The target is a DUF2285 domain-containing protein from Roseitalea, and the sequence used here may be just one domain of it. The site is a mostly helical surface that mixes hydrophobic and charged side chains.

Target sequence: MRAYRDLAPTDEMLTGYDRRCFKLYIMLIDADDAGVPWDDSYPHLFDEPIGAHRQQAERRHRSHLHRARWMTAAGYRQLL

The binder is a nanobody of 119 residues, numbered sequentially along the chain.

Starting sequence: EVQLLESGGGLVQPGGSLRLSCAASGRTDSIFLMAWFRQAPGKERELVSEIIRRRYIRYADSVKGRFTISRDNSKNTLYLQMNSLKPEDTAVYYCNALVFDDGVFYRYWGQGTLVTVSS

Predicted structure:
């Protein structure tokens, strides 16, 4: 089973997928805050080589990072 | 699974400064949020400040501008720099960690460190 979707959710409420992705979201935030380029961190974070599909990998990374930022700013409160 | 140990409390005069430390051990990579709470005699425990990972910081209104929360590069130690201390800051200060595991958050508490602000 593919571990991660092409695009992260944009729902106002936390989804089951978000719960499964929580560690990914934290790692995305940490890497971004450390200034690590997305393509240096992507293979480890998503357990997938970039390969010939660079544009798709970049979109996946950007989408999940955006969701991760929402999760740490607000969304986590829905789990309290 | 996470152990927290506070230090740095003590007796200080009004207007003084103190720096609290909280050493975290165990499964520290799972820690989502770290925070300082305090409990004064006869009062409920209240949030003083919190930091999510290394970036999202909040302060209680009563300490804004006087207290600074930070977390060092080791990711295992939380600090609270307390400046311009007032008698009303007297309390036991507790370190807290919020850990996400198996779909839910768990809170872990330290034993506390006493801060007394008095002439």
């Amino acid at each position: 089973m593919r571990a991660y979707r092409d695009l992260a959710p944009t729902d106002e409420m936390l989804t089951g997928y978000d719960r499964r992705c929580f560690k990914l979201y934290i790692m995305l935030i940490d890497a971004d805050d450390a200034g690590v380029p997305w393509d240096d961190s992507y293979p480890h974070l998503f357990d997938e080589p970039i390969g010939a599909h660079r544009q798709q990998a970049e979109r996946r990374h950007r989408s999940h990072l955006h969701r991760a930022r929402w999760m740490t700013a607000a969304g986590y409160r829905q789990l309290l | 699974e996470v152990q927290l140990l506070e230090s740095g409390g003590g007796l200080v005069q009004p207007g003084g400064s103190l720096r609290l430390s909280c050493a975290a051990s165990g499964r520290t990579d799972s820690i989502f949020l770290m925070a300082w709470f305090r409990q004064a005699p006869g009062k409920e425990r209240e949030l003083v400040s919190e930091i999510i990972r290394r970036r999202y910081i909040r302060y209680a209104d009563s300490v804004k501008g006087r207290f600074t929360i930070s977390r060092d590069n080791s990711k295992n130690t939380l600090y609270l720099q307390m400046n311009s201390l007032k008698p009303e800051d007297t309390a036991v200060y507790y370190c807290n960690a919020l850990v996400f595991d198996d779909g839910v958050f768990y809170r872990y508490w330290g034993q506390g460190t006493l801060v007394t602000v008095s002439s």

All structures and changes in binding described here are computed predictions, with no measurement to confirm them. Each mutant is built on and compared with the template, meaning the best design so far.

At the start, the binder's CDR1 and CDR2 loops cover target Ile26, Thr72 and Tyr76 and form salt bridges with target Asp30 and Asp33. Its CDR3 loop lies against target Phe22, Tyr76, Leu79 and Leu80.

## Two phenylalanines in CDR3

What happens with F100N+F105Y? The predicted effect is strongly negative. In the template, both binder phenylalanines touch target Phe22, and Phe105 also reaches target Tyr76, Leu79 and Leu80. The mutant has no reliable docked position. Both edits bring polar groups to a hydrophobic patch, a plausible cost, though their shares cannot be separated.

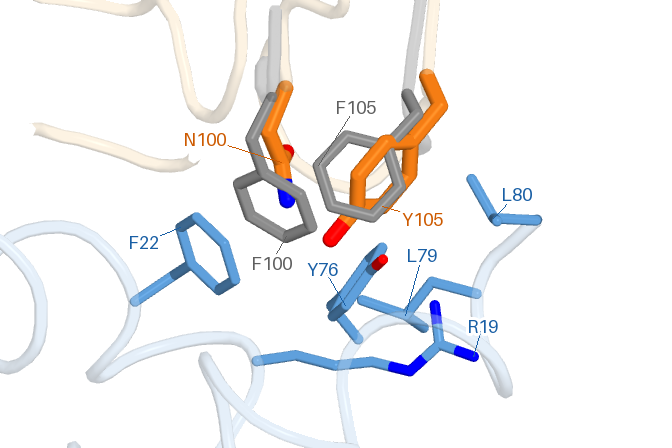
F100N+F105Y is overlaid on the earlier design's pose near target Phe22, Tyr76, Leu79 and Leu80, with old side chains gray, new ones orange and target residues blue. Each close-up shows one of several predicted models, with close polar atoms joined by dashes; a bond that most other predictions lack is treated as absent in the text.

## Positions 104 and 105

How does V104S+F105A fare? It is expected to enhance affinity, and it becomes the template. Binder Val104 had no steady contact, and the serine only grazes target Phe22. Ala105 keeps just target Leu79 from the phenylalanine's broad footprint.

Elsewhere, binder Phe32 trades target Phe22 and Ile26 for Met71, and binder Leu98 loses its packing with target Leu80. Binder Phe100 gains target Ile26, and binder Arg53 gains target Ile29. Smaller side chains may let the loops settle differently, but neither edit can be credited alone.

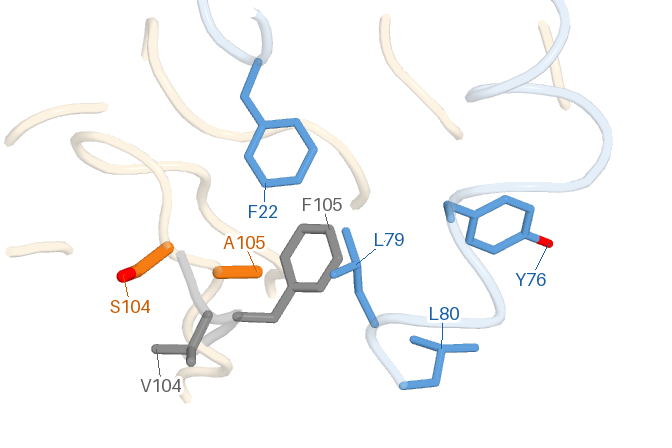
V104S+F105A is shown with target Phe22, Tyr76, Leu79 and Leu80.

## Leucine 98

What does L98Y do? Predicted affinity is much lower. Binder Leu98, in CDR3, only brushes target Leu79 and Leu80, yet with tyrosine there the model cannot place the binder confidently. A light contact need not mean spare room, and the rigid ring or its hydroxyl may fit poorly beside these leucines.

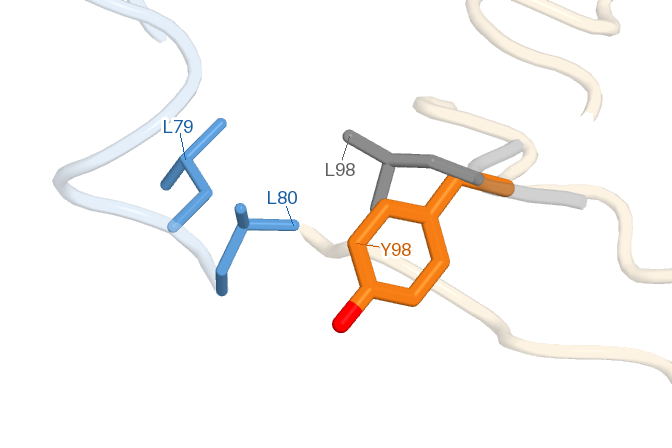
L98Y appears beside target Leu79 and Leu80.

## Arginine 53

What follows from R53K, in CDR2? The mutant is far less likely to bind, by the model. Binder Arg53 lies along target Ile26 and Ile29 and forms a salt bridge with target Asp30. Lysine keeps the charge but yields no dependable pose. This suggests that arginine's reach or its flat, hydrogen-bonding tip matters beyond charge alone.

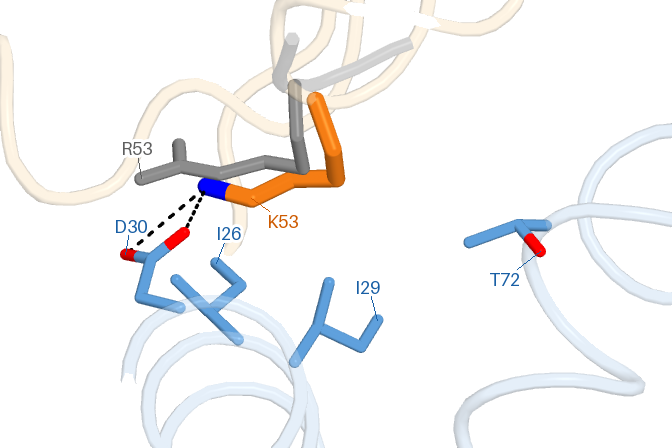
R53K is drawn with target Ile26, Ile29, Asp30 and Thr72.

## Positions 98 and 103

What about L98Y+G103W? This pair is predicted to diminish binding sharply. Binder Leu98 lightly touches target Leu79 and Leu80, and binder Gly103 skims target Arg19 and Phe22. With two large rings in their place, the docking is uncertain. L98Y has that effect by itself, so little can be learned about the tryptophan.

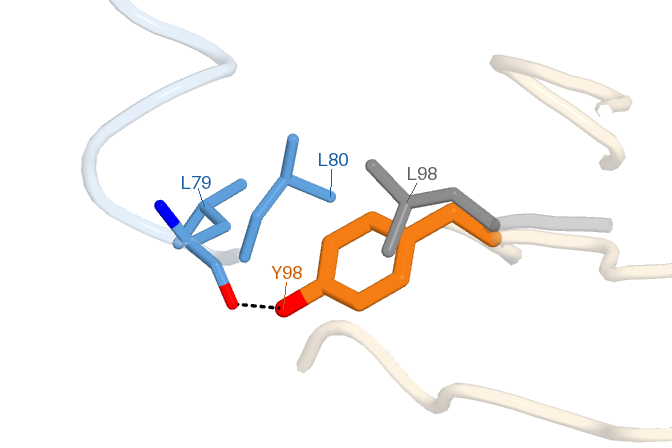
The L98Y edit is shown near target Leu79 and Leu80.

## Serine at position 53

How does the model respond to R53S? The predicted effect is heavily negative, and no trustworthy pose emerges. Serine is too short to reproduce the binder arginine's packing on target Ile26 and Ile29, and it has no charge to pair with target Asp30. Giving up both roles probably explains the result.

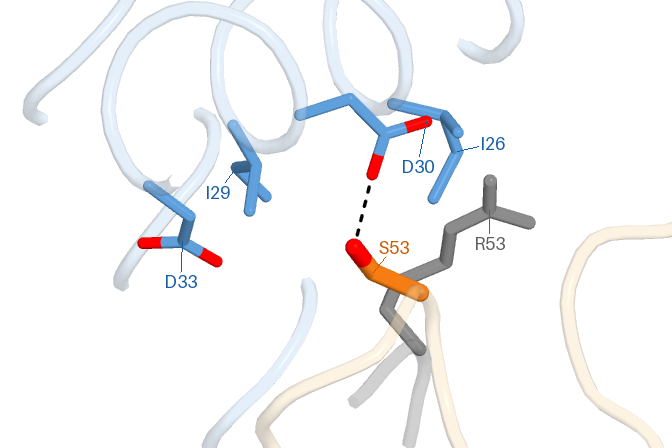
R53S is pictured with target Ile26, Ile29, Asp30 and Asp33.

## Positions 33 and 55

Where does L33K+R55Q lead? It is expected to reduce affinity greatly. Binder Lys33, in CDR1, still rests on target Tyr76, but brings a charge where leucine was nonpolar. Binder Gln55, in CDR2, still touches target Asp33 but cannot keep arginine's salt bridge.

The hydrogen bond from binder Glu50 to target Tyr76 also disappears, as do contacts with target Met71 and Thr72. New CDR3 contacts with target Arg19 and Leu80 evidently do not compensate. Either edit could be responsible.

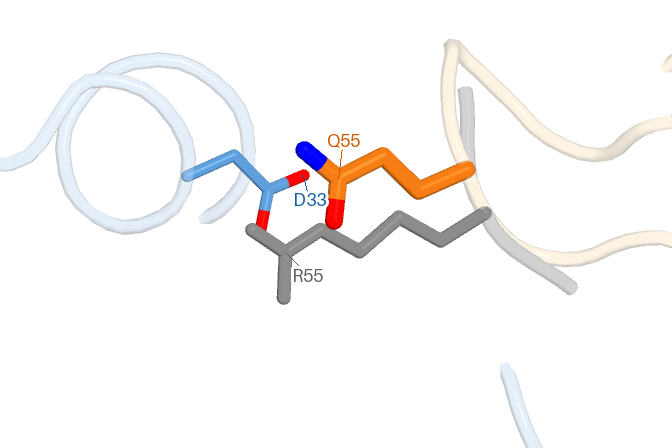
The R55Q edit is shown next to target Asp33.

## Glycine 103

What is the effect of G103V? It is predicted to boost binding and is carried forward. Binder Gly103 hardly meets target Arg19 and Phe22, whereas valine packs against target Arg19 and Arg20 and makes a backbone hydrogen bond to Arg19. Binder Leu98 also settles onto target Leu79, and binder Arg107 onto target Leu80.

The long carbon stems of arginines offer a surface for a small hydrophobic group. Valine may also steady the loop, since its backbone is less flexible than glycine's.

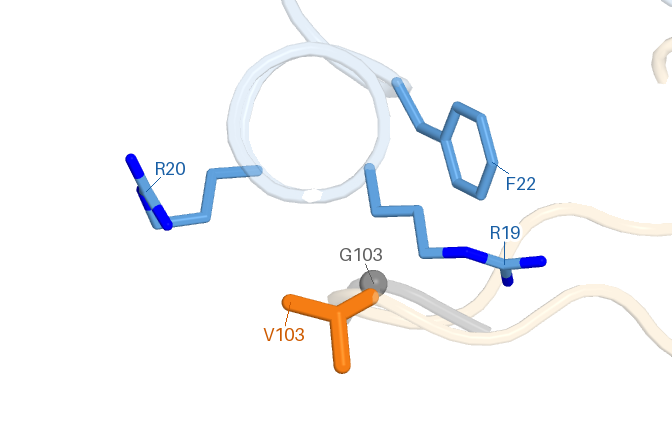
G103V is drawn with target Arg19, Arg20 and Phe22.

## Positions 53 and 104

What comes of R53M+S104F? Predicted affinity is lower. Binder Met53 packs on target Ile26 and Ile29 but gives up the salt bridge to target Asp30, which binder Arg55 now makes. Binder Phe104 finds no steady partner, where serine grazed target Arg19 and Phe22. Binder Val103 loses its packing on target Arg19, and binder Ile52 its packing on target Thr72.

The complex keeps a pose, so the salt bridge from position 53 seems dispensable for docking in this template, though the loss may come from either edit.

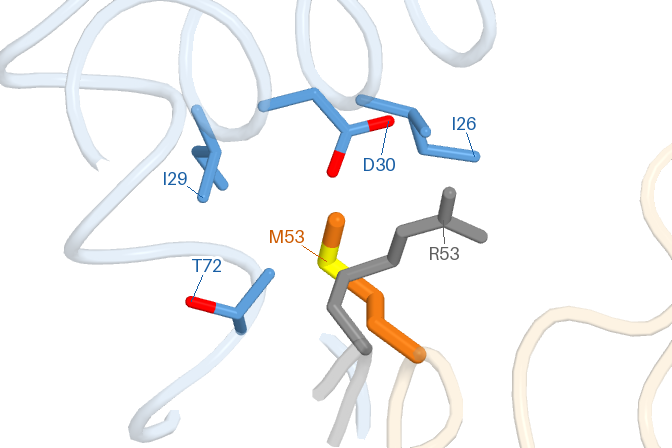
The R53M edit appears with target Ile26, Ile29, Asp30 and Thr72.

## Positions 30 and 56

How does S30D+Y56N compare? By the model, it is less likely to bind. In CDR1, the binder's new Asp30 forms a salt bridge with target Lys23, where serine merely brushed target Ile26. In CDR2, binder Tyr56 had hydrogen bonds to target Asp33 and Arg69 and packed on target Thr72, while the shorter asparagine only skims target Thr72 and Ala73. CDR3 also loses packing on target Arg20 and Leu79. An added salt bridge thus does not guarantee a predicted gain.

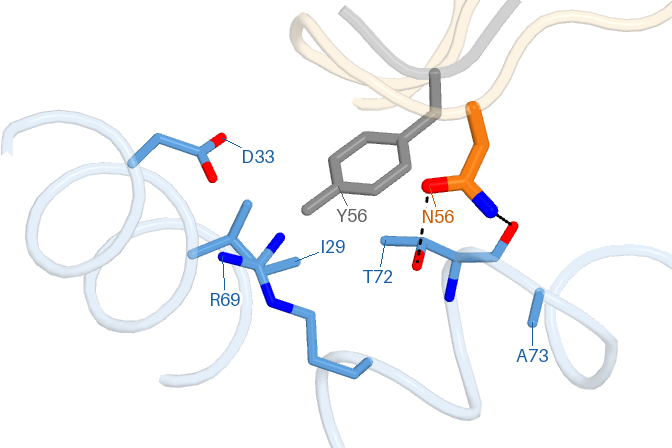
The Y56N edit is shown among target Ile29, Asp33, Arg69, Thr72 and Ala73.

## Arginine 107

What does R107K change? Predicted affinity is about the same, and the template stays. Both binder side chains lie against target Leu80 from CDR3. That contact probably uses the carbon stem, which lysine and arginine supply alike.

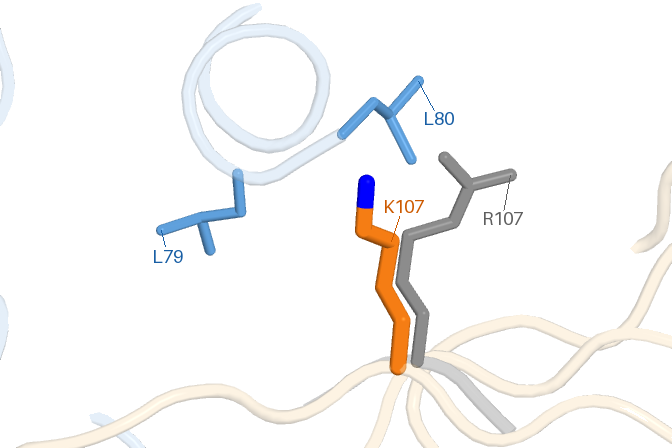
R107K is pictured beside target Leu79 and Leu80.

## Positions 98 and 102

What results from L98F+D102Y? These CDR3 edits are predicted to diminish binding markedly. Binder Phe98 touches target Leu79 and Leu80, where leucine packed only on Leu79, but binder Arg107 loses target Leu80 and binder Glu50 loses its packing on target Tyr76. Binder Tyr102, like the aspartate before it, scarcely reaches target Arg19 and Phe22. The ring at 98 may crowd its neighbors, although D102Y could also contribute.

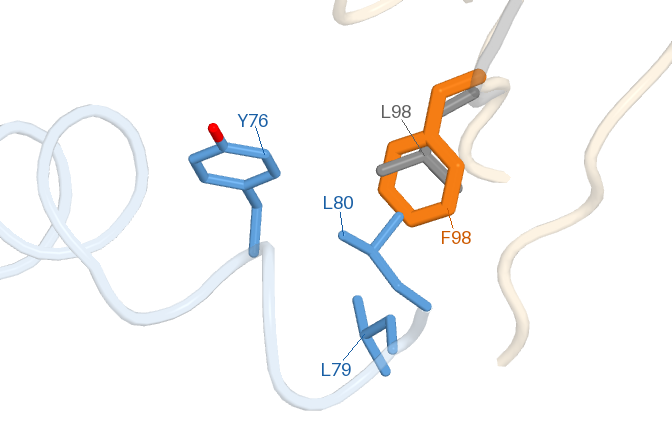
The L98F edit is drawn with target Tyr76, Leu79 and Leu80.

## Positions 56 and 107

What happens when Y56N+R107K is made? The predicted effect is positive, and both edits enter the template. Binder Asn56 gives up tyrosine's hydrogen bonds and packing, only grazing target Arg69 and Thr72. Binder Lys107 keeps the contact with target Leu80, and binder Arg55 gains a hydrogen bond to the backbone of target Asp33.

Removing the ring may let Arg55 sit closer, but the contacts explain the gain only in part. R107K alone changes little, and Y56N is never tested alone, so the credit stays with the pair. The result also hints that S30D contributes to the earlier loss.

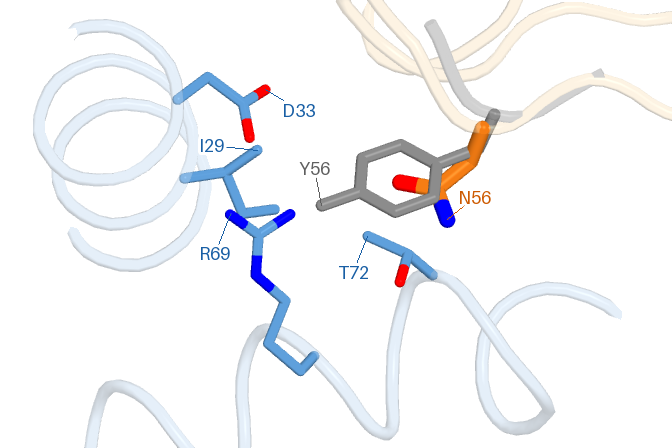
The Y56N edit appears with target Ile29, Asp33, Arg69 and Thr72.

## Positions 32 and 103

How does F32Y+V103Y turn out? Predicted affinity is far lower. Binder Phe32, in CDR1, nestles against target Met71, Thr72 and Tyr76, while binder Val103 holds target Arg19 and Arg20. With two tyrosines, no convincing pose is found. A hydroxyl may be hard to bury at 32, or a ring too large at 103.

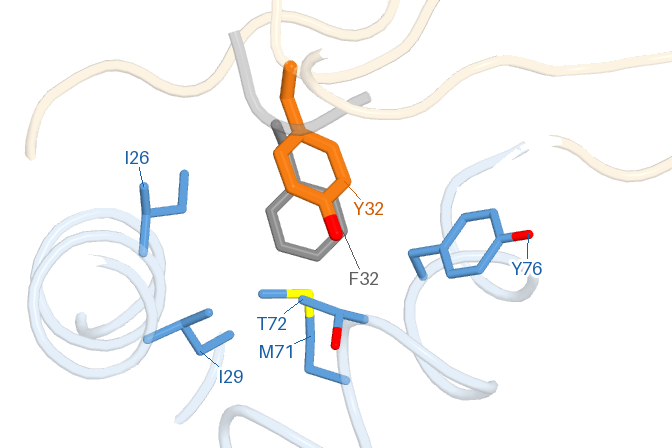
The F32Y edit is shown with target Ile26, Ile29, Met71, Thr72 and Tyr76.

## Positions 98 and 107

What does L98K+K107V bring? A large reduction in affinity is expected. Binder Leu98 and Lys107 cover target Leu79 and Leu80 respectively, and the mutant cannot be docked with confidence. Lysine puts a charge by a hydrophobic surface, and valine may be too short to reach target Leu80. Either could account for the result.

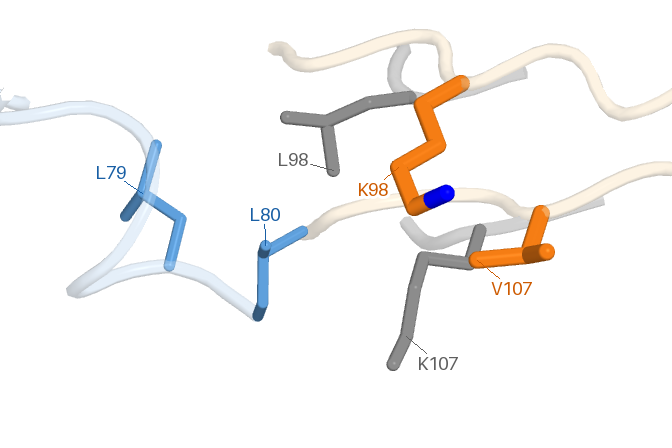
L98K+K107V is pictured near target Leu79 and Leu80.

## Positions 32 and 55

What is the outcome of F32H+R55Y? The model makes this mutant much less likely to bind and leaves its pose unresolved. Histidine is smaller and more polar than binder Phe32, which sits on target Met71, Thr72 and Tyr76. Tyrosine lacks the charge with which binder Arg55 pairs with target Asp33. Both edits disturb well-developed contacts, so neither can be singled out.

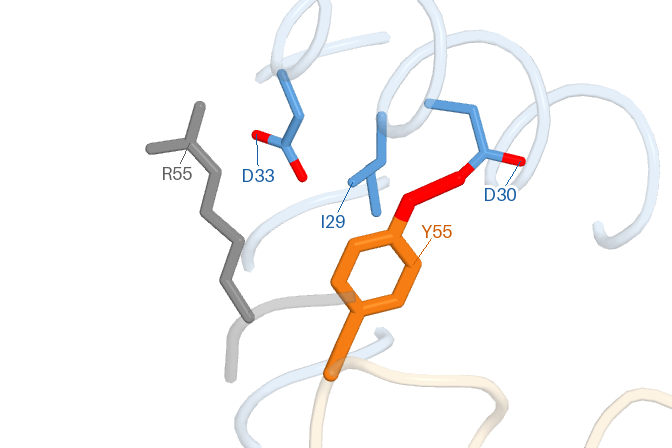
The R55Y edit is drawn with target Ile29, Asp30 and Asp33.

## The resulting design

The best design carries Y56N+G103V+V104S+F105A+R107K. Its predicted affinity is much higher than that of the starting nanobody, and its interface is modelled with confidence.

Final sequence: EVQLLESGGGLVQPGGSLRLSCAASGRTDSIFLMAWFRQAPGKERELVSEIIRRRNIRYADSVKGRFTISRDNSKNTLYLQMNSLKPEDTAVYYCNALVFDDVSAYKYWGQGTLVTVSS

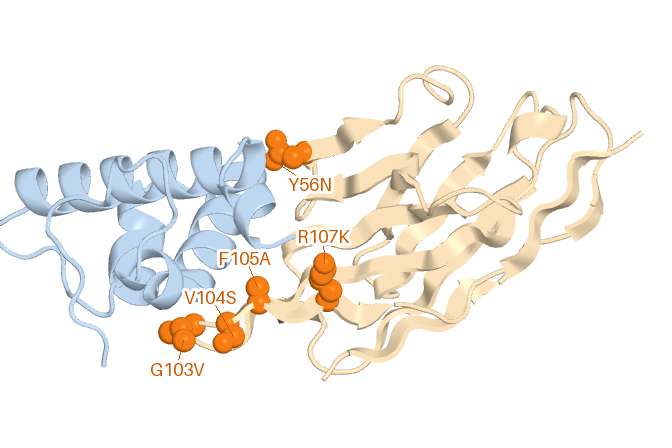
The whole final complex shows the target in pale blue and the binder in pale orange, with side chains that differ from the start as orange spheres.

## What this target wants

The predictions favor a largely hydrophobic center. Binder Phe32, Leu33 and Ile52 gather around target Tyr76 and, between them, cover target Met71 and Thr72, while binder Glu50 hydrogen-bonds to that tyrosine. Beside this center, they favor arginines at binder positions 53 and 55, paired with target Asp30 and Asp33. Binder position 56 can do without its ring, at least alongside Lys107.

In CDR3, the favored arrangement has binder Phe100 on target Phe22, Ile26 and Leu79, with binder Leu98 and Ala105 also meeting Leu79. A compact valine at 103 suits the stems of target Arg19 and Arg20, serine serves at 104, and either lysine or arginine at 107 covers target Leu80.

The clearest things to avoid, by the model, are tyrosine at binder position 98 and lysine or serine at 53. Paired edits also argue, less directly, against other rings or a charge at 98, large aromatics at 103, more polar residues at 32, 33 and 100, and removing the charge at 55.